# Substitutions in a nanobody designed against GreA

The target was transcription elongation factor GreA from Paracoccus denitrificans.

Target sequence: MEKIPMTRAGYDQLDEELRELRSVQRPAVIRAIAEAREHGDLSENAEYHAAREKQSFVEGRIKELEMILSRAEVIDPTRLNGSIKFGATVTLVDEDSEEERTYQIVGEAEADLERGLLNIRSPLARALIGKDEGDSIEVVTPGGGKSYEIISIRYV

Starting nanobody, numbered sequentially rather than by an antibody scheme: EVQLVESGGGVVQPGGSLRLSCAASGFTISKAAMYWYRQAAGIERELIASIRRSGKIKYVDSVKGRFTISRDNSENTMYLQMNSLRAEDTGLYYCAAKDYSLGRPRRPGEFDYWGQGTLVTVSS

Predicted structure:
Amino acid sequence: MEKIPMTRAGYDQLDEELRELRSVQRPAVIRAIAEAREHGDLSENAEYHAAREKQSFVEGRIKELEMILSRAEVIDPTRLNGSIKFGATVTLVDEDSEEERTYQIVGEAEADLERGLLNIRSPLARALIGKDEGDSIEVVTPGGGKSYEIISIRYV
Amino acid sequence: EVQLVESGGGVVQPGGSLRLSCAASGFTISKAAMYWYRQAAGIERELIASIRRSGKIKYVDSVKGRFTISRDNSENTMYLQMNSLRAEDTGLYYCAAKDYSLGRPRRPGEFDYWGQGTLVTVSS
Repeated sequence: MEKIPMTRAGYDQLDEELRELRSVQRPAVIRAIAEAREHGDLSENAEYHAAREKQSFVEGRIKELEMILSRAEVIDPTRLNGSIKFGATVTLVDEDSEEERTYQIVGEAEADLERGLLNIRSPLARALIGKDEGDSIEVVTPGGGKSYEIISIRYV
Repeated sequence: EVQLVESGGGVVQPGGSLRLSCAASGFTISKAAMYWYRQAAGIERELIASIRRSGKIKYVDSVKGRFTISRDNSENTMYLQMNSLRAEDTGLYYCAAKDYSLGRPRRPGEFDYWGQGTLVTVSS
């Protein structure tokens, strides 16, 4: 089985989501199904069908999280140093706009670009791997080619 | 103590040339992005040229082809060669720096160091 790289923080967040699904959402949907069944005619019961749809989402996410967490290879960024690798927190400047952005390179399961968590498989992350402070990189993004300078690398 | 000291300003005829210097002490310009700003009377400071650690250079359109920014890392000094000067180039010229050796994030528009400025007057 292929291991899934993950930060400690990412593991803990997904584990908390799994616990909430198991202890809160799964029981709630089971109750909703039971209550809907008391109406009798299940084939035309919109309440029952909505509850079954929710159950499918909840059970599917549970199975997905169980697989991800069982295959997780947890990496502690605070034990790392040097050039950019998995777990690095990197500050970049766009060489044209001079806008500065900070990203942490993380696993696909924990990625969230709005929170600055950059998927290790993304074009930007791939261009960053192995680079050092002061290096310039070019990367192709959905908006076209972009040029960045690596301002700082931290492992936190 | 960090200092940026501009020099080379003066009075010049339209069409003339000046070379400005920005001597840095207390930090290393090769680890910084360096900038020239100018300020005419009653107007906000405007960015006119910049040079990044990578060597990438930018100019505002009004000075392209007339001004040249450069740096000498061994002398820790940045320069602005100004040619074909016009009356509209009159103003106080400042250098500024973003010192990336400090290792901290910056807010938009934040600079770590500013010089005191050197006056350029273009008059007929």

All structures and outcomes here come from computed predictions, with no affinities measured.

## Round 1: K56Y + G103R + P105R

The starting nanobody was the first template, the design to beat. Its K56, in CDR2, lay against target E95 and formed a salt bridge with D96, while G103 and P105 in CDR3 had no steady partners. Predicted binding was greatly reduced. The variant could not be placed reliably, and the three substitutions could not be judged separately.

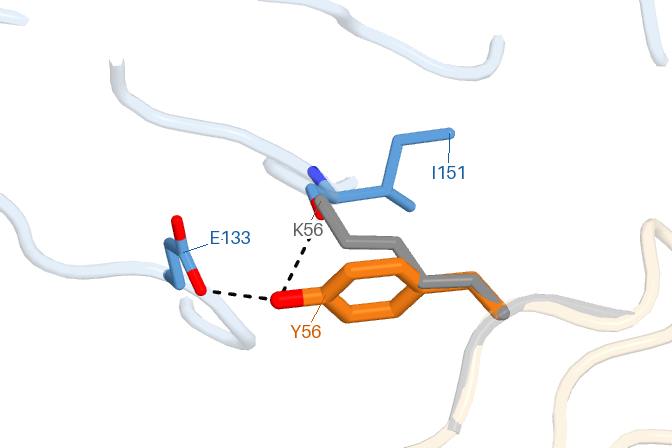
K56Y near target E133 and I151, with the old binder overlaid on the new pose, the old side chain gray, the new one orange and target residues blue. Throughout, dashed lines are the polar contacts of just the one model drawn; a bond that most other predictions lack is treated as absent in the text.

## Round 2: R52N + R53Y + K56R

All three CDR2 residues formed salt bridges with the target: R52 with E98 and E149, R53 with E149, and K56 with D96. Predicted binding was essentially unchanged, so the template stayed.

N52 hydrogen-bonded to target E149, Y53 rested against G134, I150 and I151, and R56 paired with E95. Binder K31 also gained a salt bridge to target E133. These gains may have balanced the lost charge pairs.

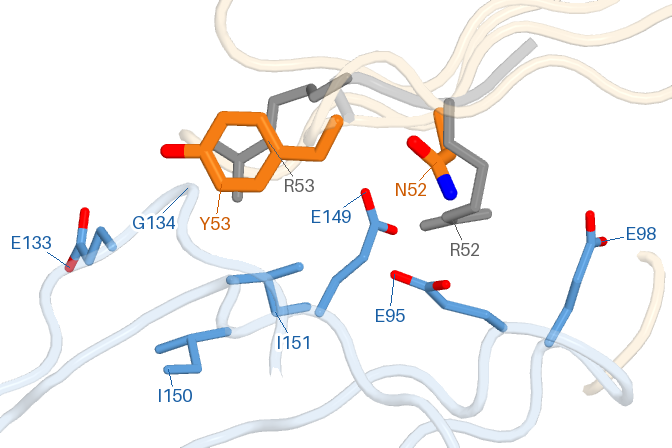
R53Y and R52N with target E95, E98, E133, G134, E149, I150 and I151.

## Round 3: Y35L + R52Y + R53H

Y35 in CDR1 hydrogen-bonded to target E98, while the two CDR2 arginines between them paired with E98 and E149. The modelled interaction got much weaker, and no dependable pose emerged. Removing several partners of these glutamates at once may have been too costly.

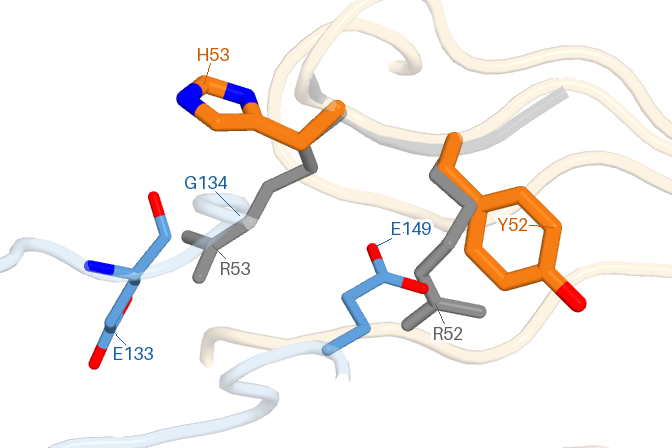
R53H and R52Y near target E133, G134 and E149, with the old binder overlaid on the new pose.

## Round 4: F111Y

This substitution added a hydroxyl to a CDR3 residue with no steady target contact. It was predicted to be tolerated, without improving on the template. Y111 only grazed target E98. Elsewhere, binder R106 engaged target E100 while R53 lost some contact with E149 and I150, possibly an even trade.

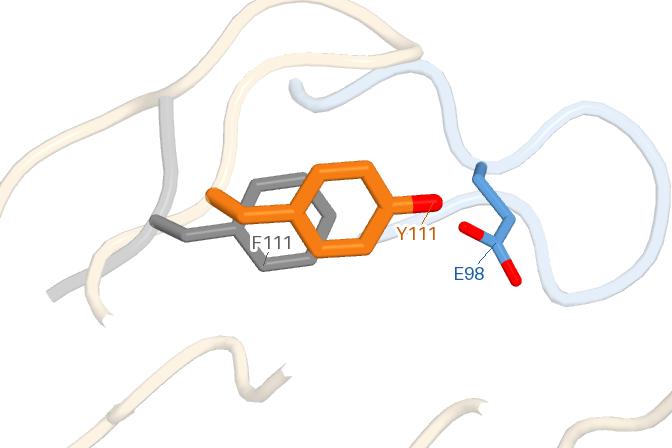
F111Y beside target E98.

## Round 5: R52F

Binder R52 lay against target V93 and E95 and formed salt bridges with E98 and E149. Phenylalanine was predicted to be severely damaging, leaving no trustworthy pose to inspect. A plausible reason is that a ring with neither charge nor hydrogen-bonding groups makes a poor neighbor for clustered carboxylates.

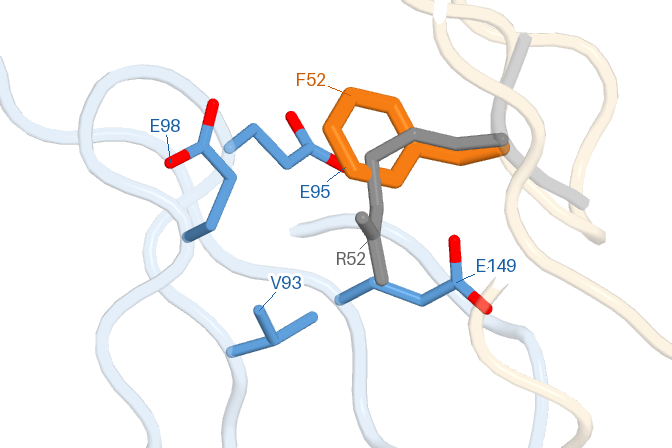
R52F with target V93, E95, E98 and E149.

## Round 6: K98R

The binder's K98, in CDR3, formed a salt bridge with the target's E98. With arginine, predicted binding was slightly reduced.

The pose shifted: R98 paired with target E100 and touched I151, while binder Y35 left E98 for E149. Although the charge was conserved, arginine's larger head group may not have fitted the original arrangement.

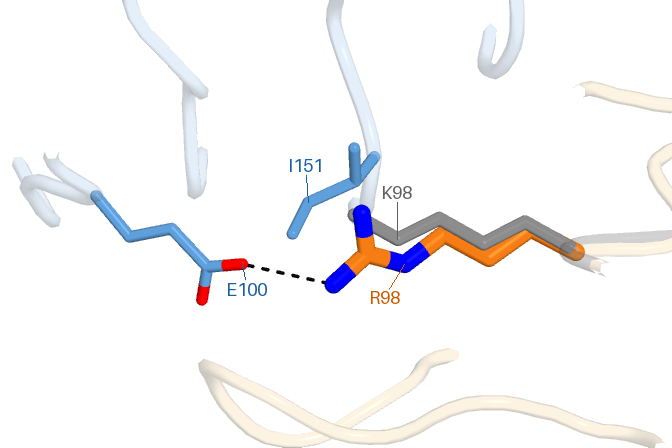
K98R near target E100 and I151, with the old binder superimposed on the new pose.

## Round 7: R53M + K56R + R104Y

Binder R53 paired with target E149 and hydrogen-bonded to the I150 backbone, K56 paired with D96, and R104 in CDR3 had no steady partner. Predicted binding was slightly improved, and this variant became the template.

M53 settled against target E133, G134 and I151, R56 formed a salt bridge with E95, and Y104 brushed E100. Binder K31 and S54 also reached target E133 and E149, respectively. Methionine's flexible, nonpolar chain may suit the surface around I151, though this round alone could not assign credit.

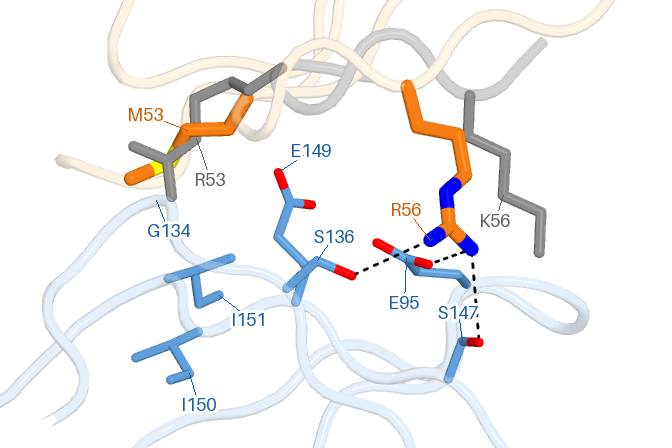
R53M and K56R with target E95, G134, S136, S147, E149, I150 and I151.

## Round 8: K98N

In the new template, binder K98 still paired with target E98. Asparagine made the modelled interaction weaker. N98 held no lasting contact with the target, probably because a short, neutral amide offers neither the reach nor the charge of lysine.

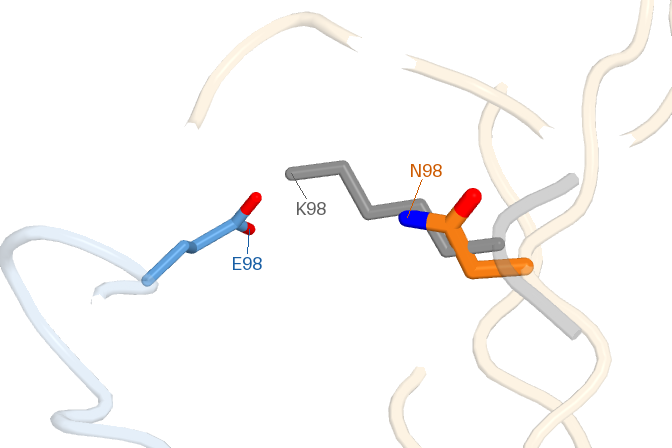
K98N beside target E98.

## Round 9: M53R

This reversion replaced the binder methionine lying against target E133, G134 and I151. Predicted binding was reduced.

Arginine recovered its salt bridge to target E149, but binder K31 lost E133 and S54 lost its hold on E149. The comparison supported a contribution from methionine in round 7, perhaps through letting its neighbors engage the target.

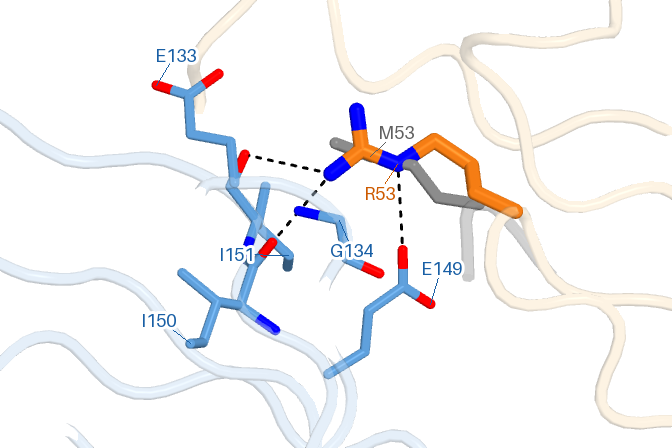
M53R with target E133, G134, E149, I150 and I151.

## Round 10: K31R + M53H + S54L

These binder residues covered one target patch: K31 paired with E133, M53 lay across E133, G134 and I151, and S54 held E149. The combination was predicted to be highly damaging. Without a reliable pose the cause stayed uncertain, although a bulky leucine in place of serine could have crowded E149.

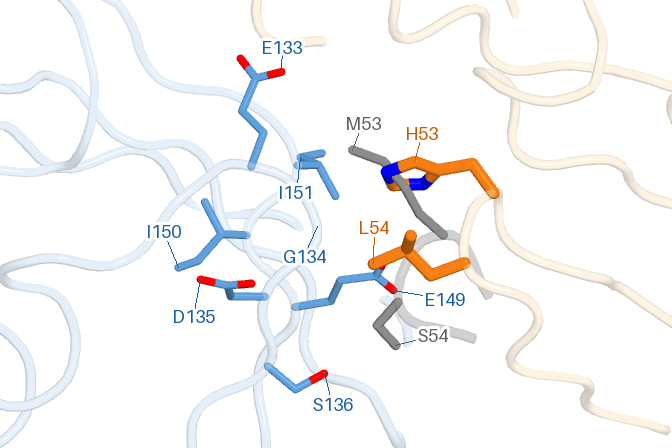
S54L and M53H with target E133, G134, D135, S136, E149, I150 and I151.

## Round 11: R52H

The template's R52 formed salt bridges with target E98 and E149. Histidine left predicted binding about the same and was not carried forward.

H52 made only glancing contact with either glutamate, and binder R56 lost its salt bridge to target E95. The contacts did not explain why these losses cost so little.

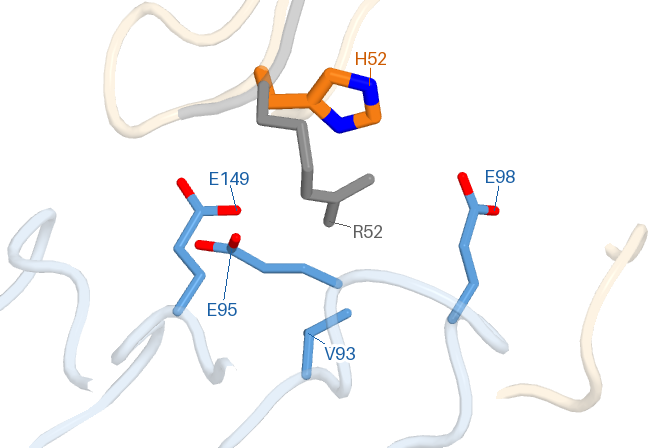
R52H with target V93, E95, E98 and E149.

## Round 12: M53N

Here a small polar amide replaced the binder methionine covering target E133, G134 and I151. The modelled interaction got weaker.

N53 scarcely reached target E149 and I151, while binder K31 and Y35 lost their links to E133 and E98. Together with round 9, this suggested that the position benefits from nonpolar bulk, beyond simply being uncharged.

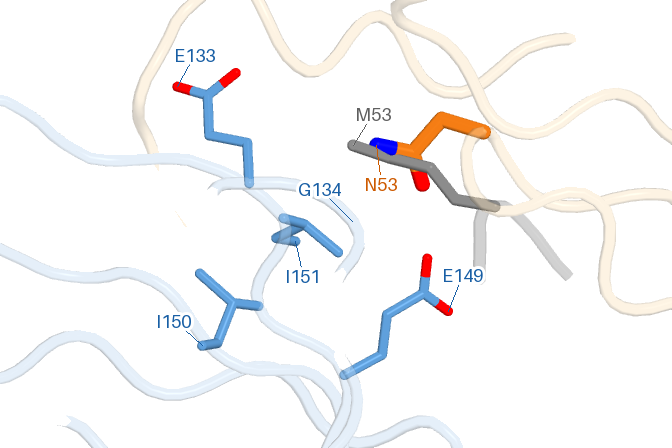
M53N with target E133, G134, E149, I150 and I151.

## Round 13: P105L

P105, in the binder's CDR3, only skimmed target E100. Leucine was predicted to be advantageous and joined the template.

L105 sat against E100, with no other contact changes evident. Glutamate has a short hydrocarbon stretch below its charged tip, and leucine may cover it better than compact proline could. Releasing proline's backbone constraint might also have helped.

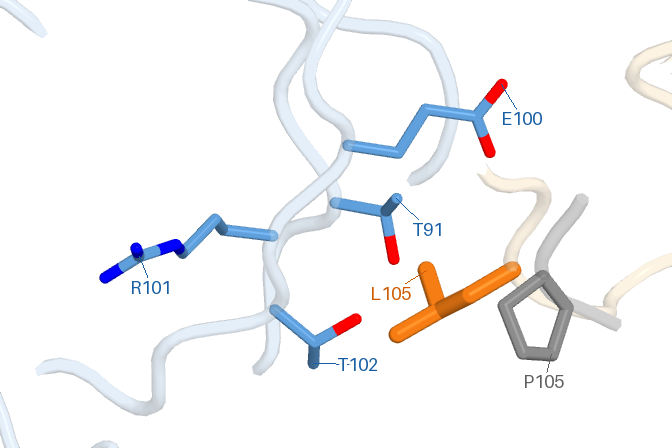
P105L with target T91, E100, R101 and T102.

## Round 14: Y35F + R52Y

Binder Y35 hydrogen-bonded to target E98, while R52 touched V93 and paired with E98 and E149. Predicted binding was roughly unchanged, and the template was retained.

Lacking the hydroxyl, F35 hardly contacted E98, but Y52 supplied a hydrogen bond to it. That hydroxyl may explain why tyrosine was tolerated where phenylalanine had been damaging in round 5, although the templates differed.

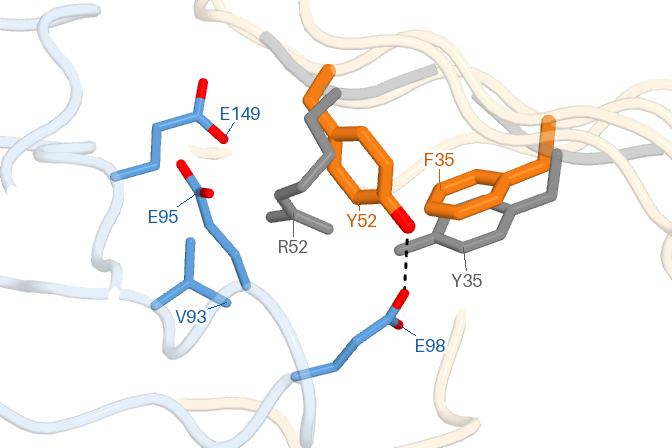
R52Y and Y35F with target V93, E95, E98 and E149.

## Round 15: K58T + K98R

K58 in CDR2 hydrogen-bonded to the target backbone at E95 and D96, and binder K98 paired with target E98. Replacing both reduced predicted binding.

T58 made no steady contact, probably being too short. R98 bonded to the backbone of target E98 but, as in round 6, took its salt bridge to E100. Either change could have contributed.

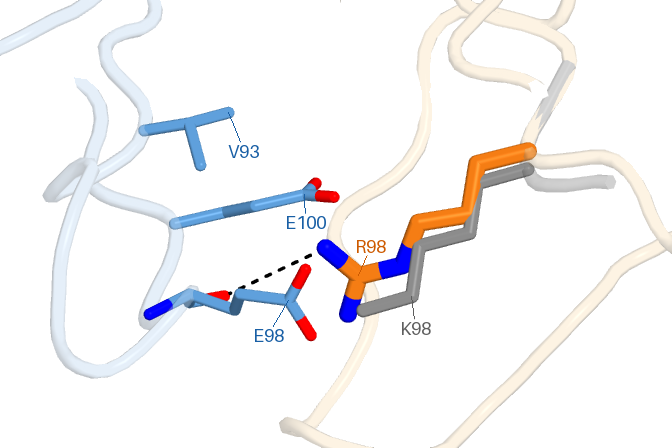
K98R with target V93, E98 and E100.

## Round 16: R52K + R56H

Binder R52 touched target V93 and bridged E98 and E149, while R56 paired with E95. The modelled interaction got stronger, and both substitutions entered the template.

K52 kept the E98 salt bridge and still lay against E149, and H56 hydrogen-bonded to E95. Smaller polar side chains may have fitted this acidic patch more comfortably, but the contacts offered no clear explanation, and neither substitution was tested alone.

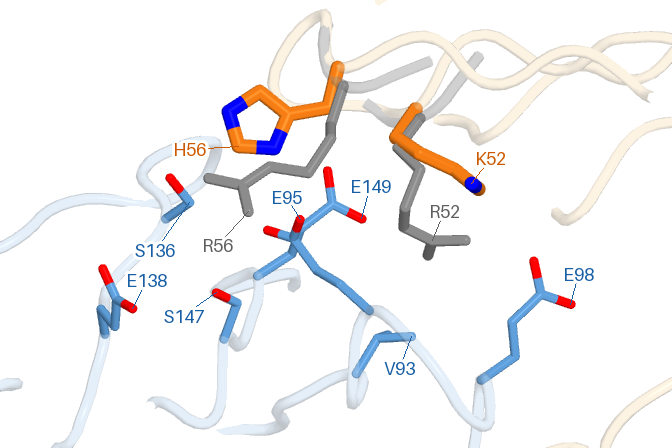
R52K and R56H with target V93, E95, E98, S136, E138, S147 and E149.

## Round 17: M53R + H56K + L105P

Three binder positions returned to their starting residues. M53 had covered target E133, G134 and I151, H56 had bonded to E95, and L105 had rested on E100. Predicted binding was sharply reduced, with no credible pose. The result agreed with rounds 9 and 13, which favored methionine and leucine, but left the effect of H56K unresolved.

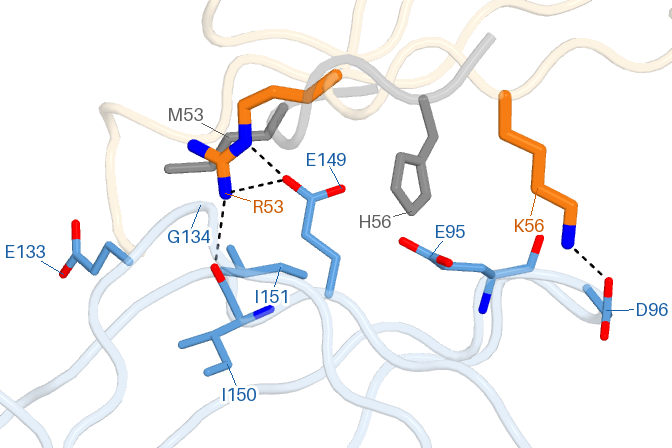
M53R and H56K with target E95, D96, E133, G134, E149, I150 and I151.

## Round 18: L105E

Glutamate replaced the binder leucine that leaned on target E100. The change was predicted to be damaging.

E105 nevertheless touched target E100 and R101 and hydrogen-bonded to both the side chain and backbone of T102. The cost of taking a carboxylate partly out of water, next to the negative E100, may have outweighed those additions.

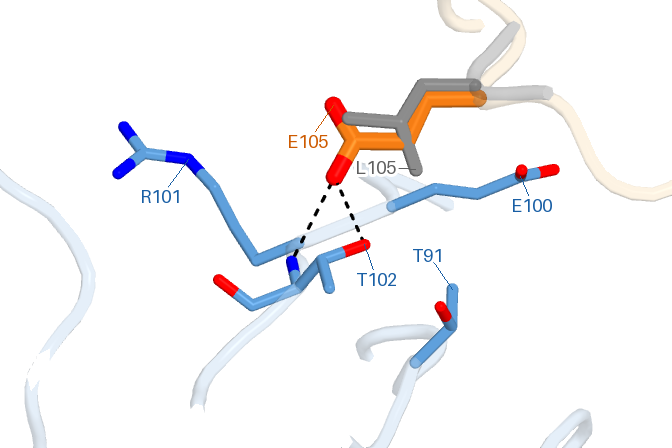
L105E with target T91, E100, R101 and T102.

## Round 19: K52H

Binder K52 paired with target E98 and lay against E149. With histidine, the modelled interaction got slightly weaker, so lysine stayed.

H52 made little contact with either glutamate, and binder M53 and H56 lost touch with target I151 and E95, respectively. Binder K58 picked up a salt bridge to E98, which may have softened the loss.

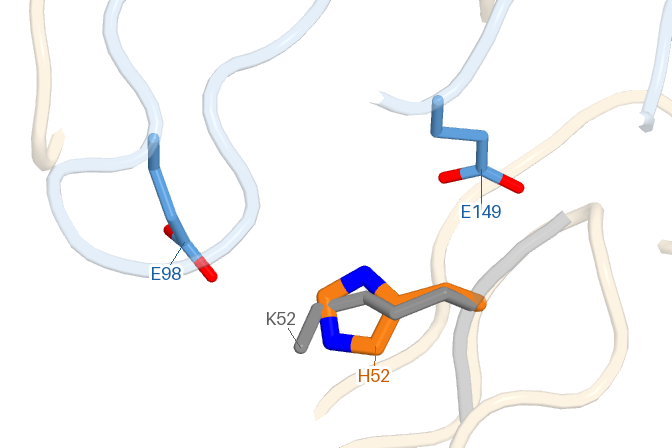
K52H with target E98 and E149.

## The final design: R52K + R53M + K56H + R104Y + P105L

The best design was the template from round 16, which also carried substitutions from rounds 7 and 13. Its predicted binding was greatly improved over the start, though confidence in the modelled interface was only moderate.

Final sequence: EVQLVESGGGVVQPGGSLRLSCAASGFTISKAAMYWYRQAAGIERELIASIKMSGHIKYVDSVKGRFTISRDNSENTMYLQMNSLRAEDTGLYYCAAKDYSLGYLRRPGEFDYWGQGTLVTVSS

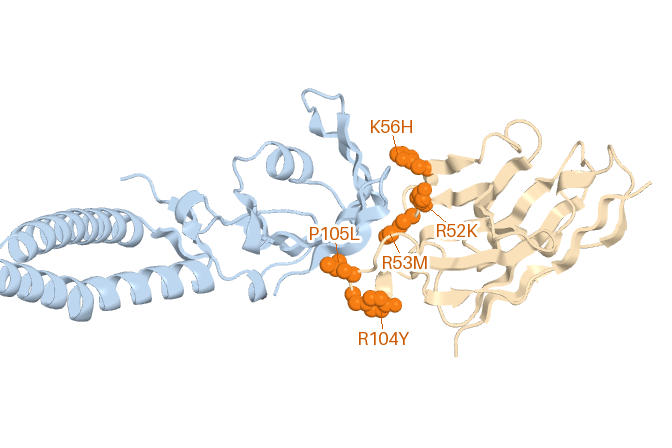
The final complex, with the target pale blue, the binder pale orange and side chains that differ from the start as orange spheres.

## What this target wants from a binder

The predictions favored well-placed positive and hydrogen-bonding groups against this acidic surface. Target E98 was central, meeting binder Y35, K52 and K98. Lysine was preferred at binder position 98 over both arginine and asparagine. Position 52 accepted several polar side chains, with lysine in the best design. Around this center, binder K31 paired with target E133 and R106 with E100, while S54 hydrogen-bonded to E149, and H56 and K58 to E95.

At two binder positions, the predictions favored nonpolar side chains: methionine at 53, against target E133, G134 and I151, and leucine at 105, against E100. Binder Y100 added contact with the target's hydrophobic V93 and I151, whereas Y104 was carried along without evidence of its own benefit.

The modelled results argued against phenylalanine at binder position 52, arginine or asparagine at 53, and proline or glutamate at 105. At those last two positions, a nonpolar fit was predicted to serve better than an extra salt bridge or hydrogen bond.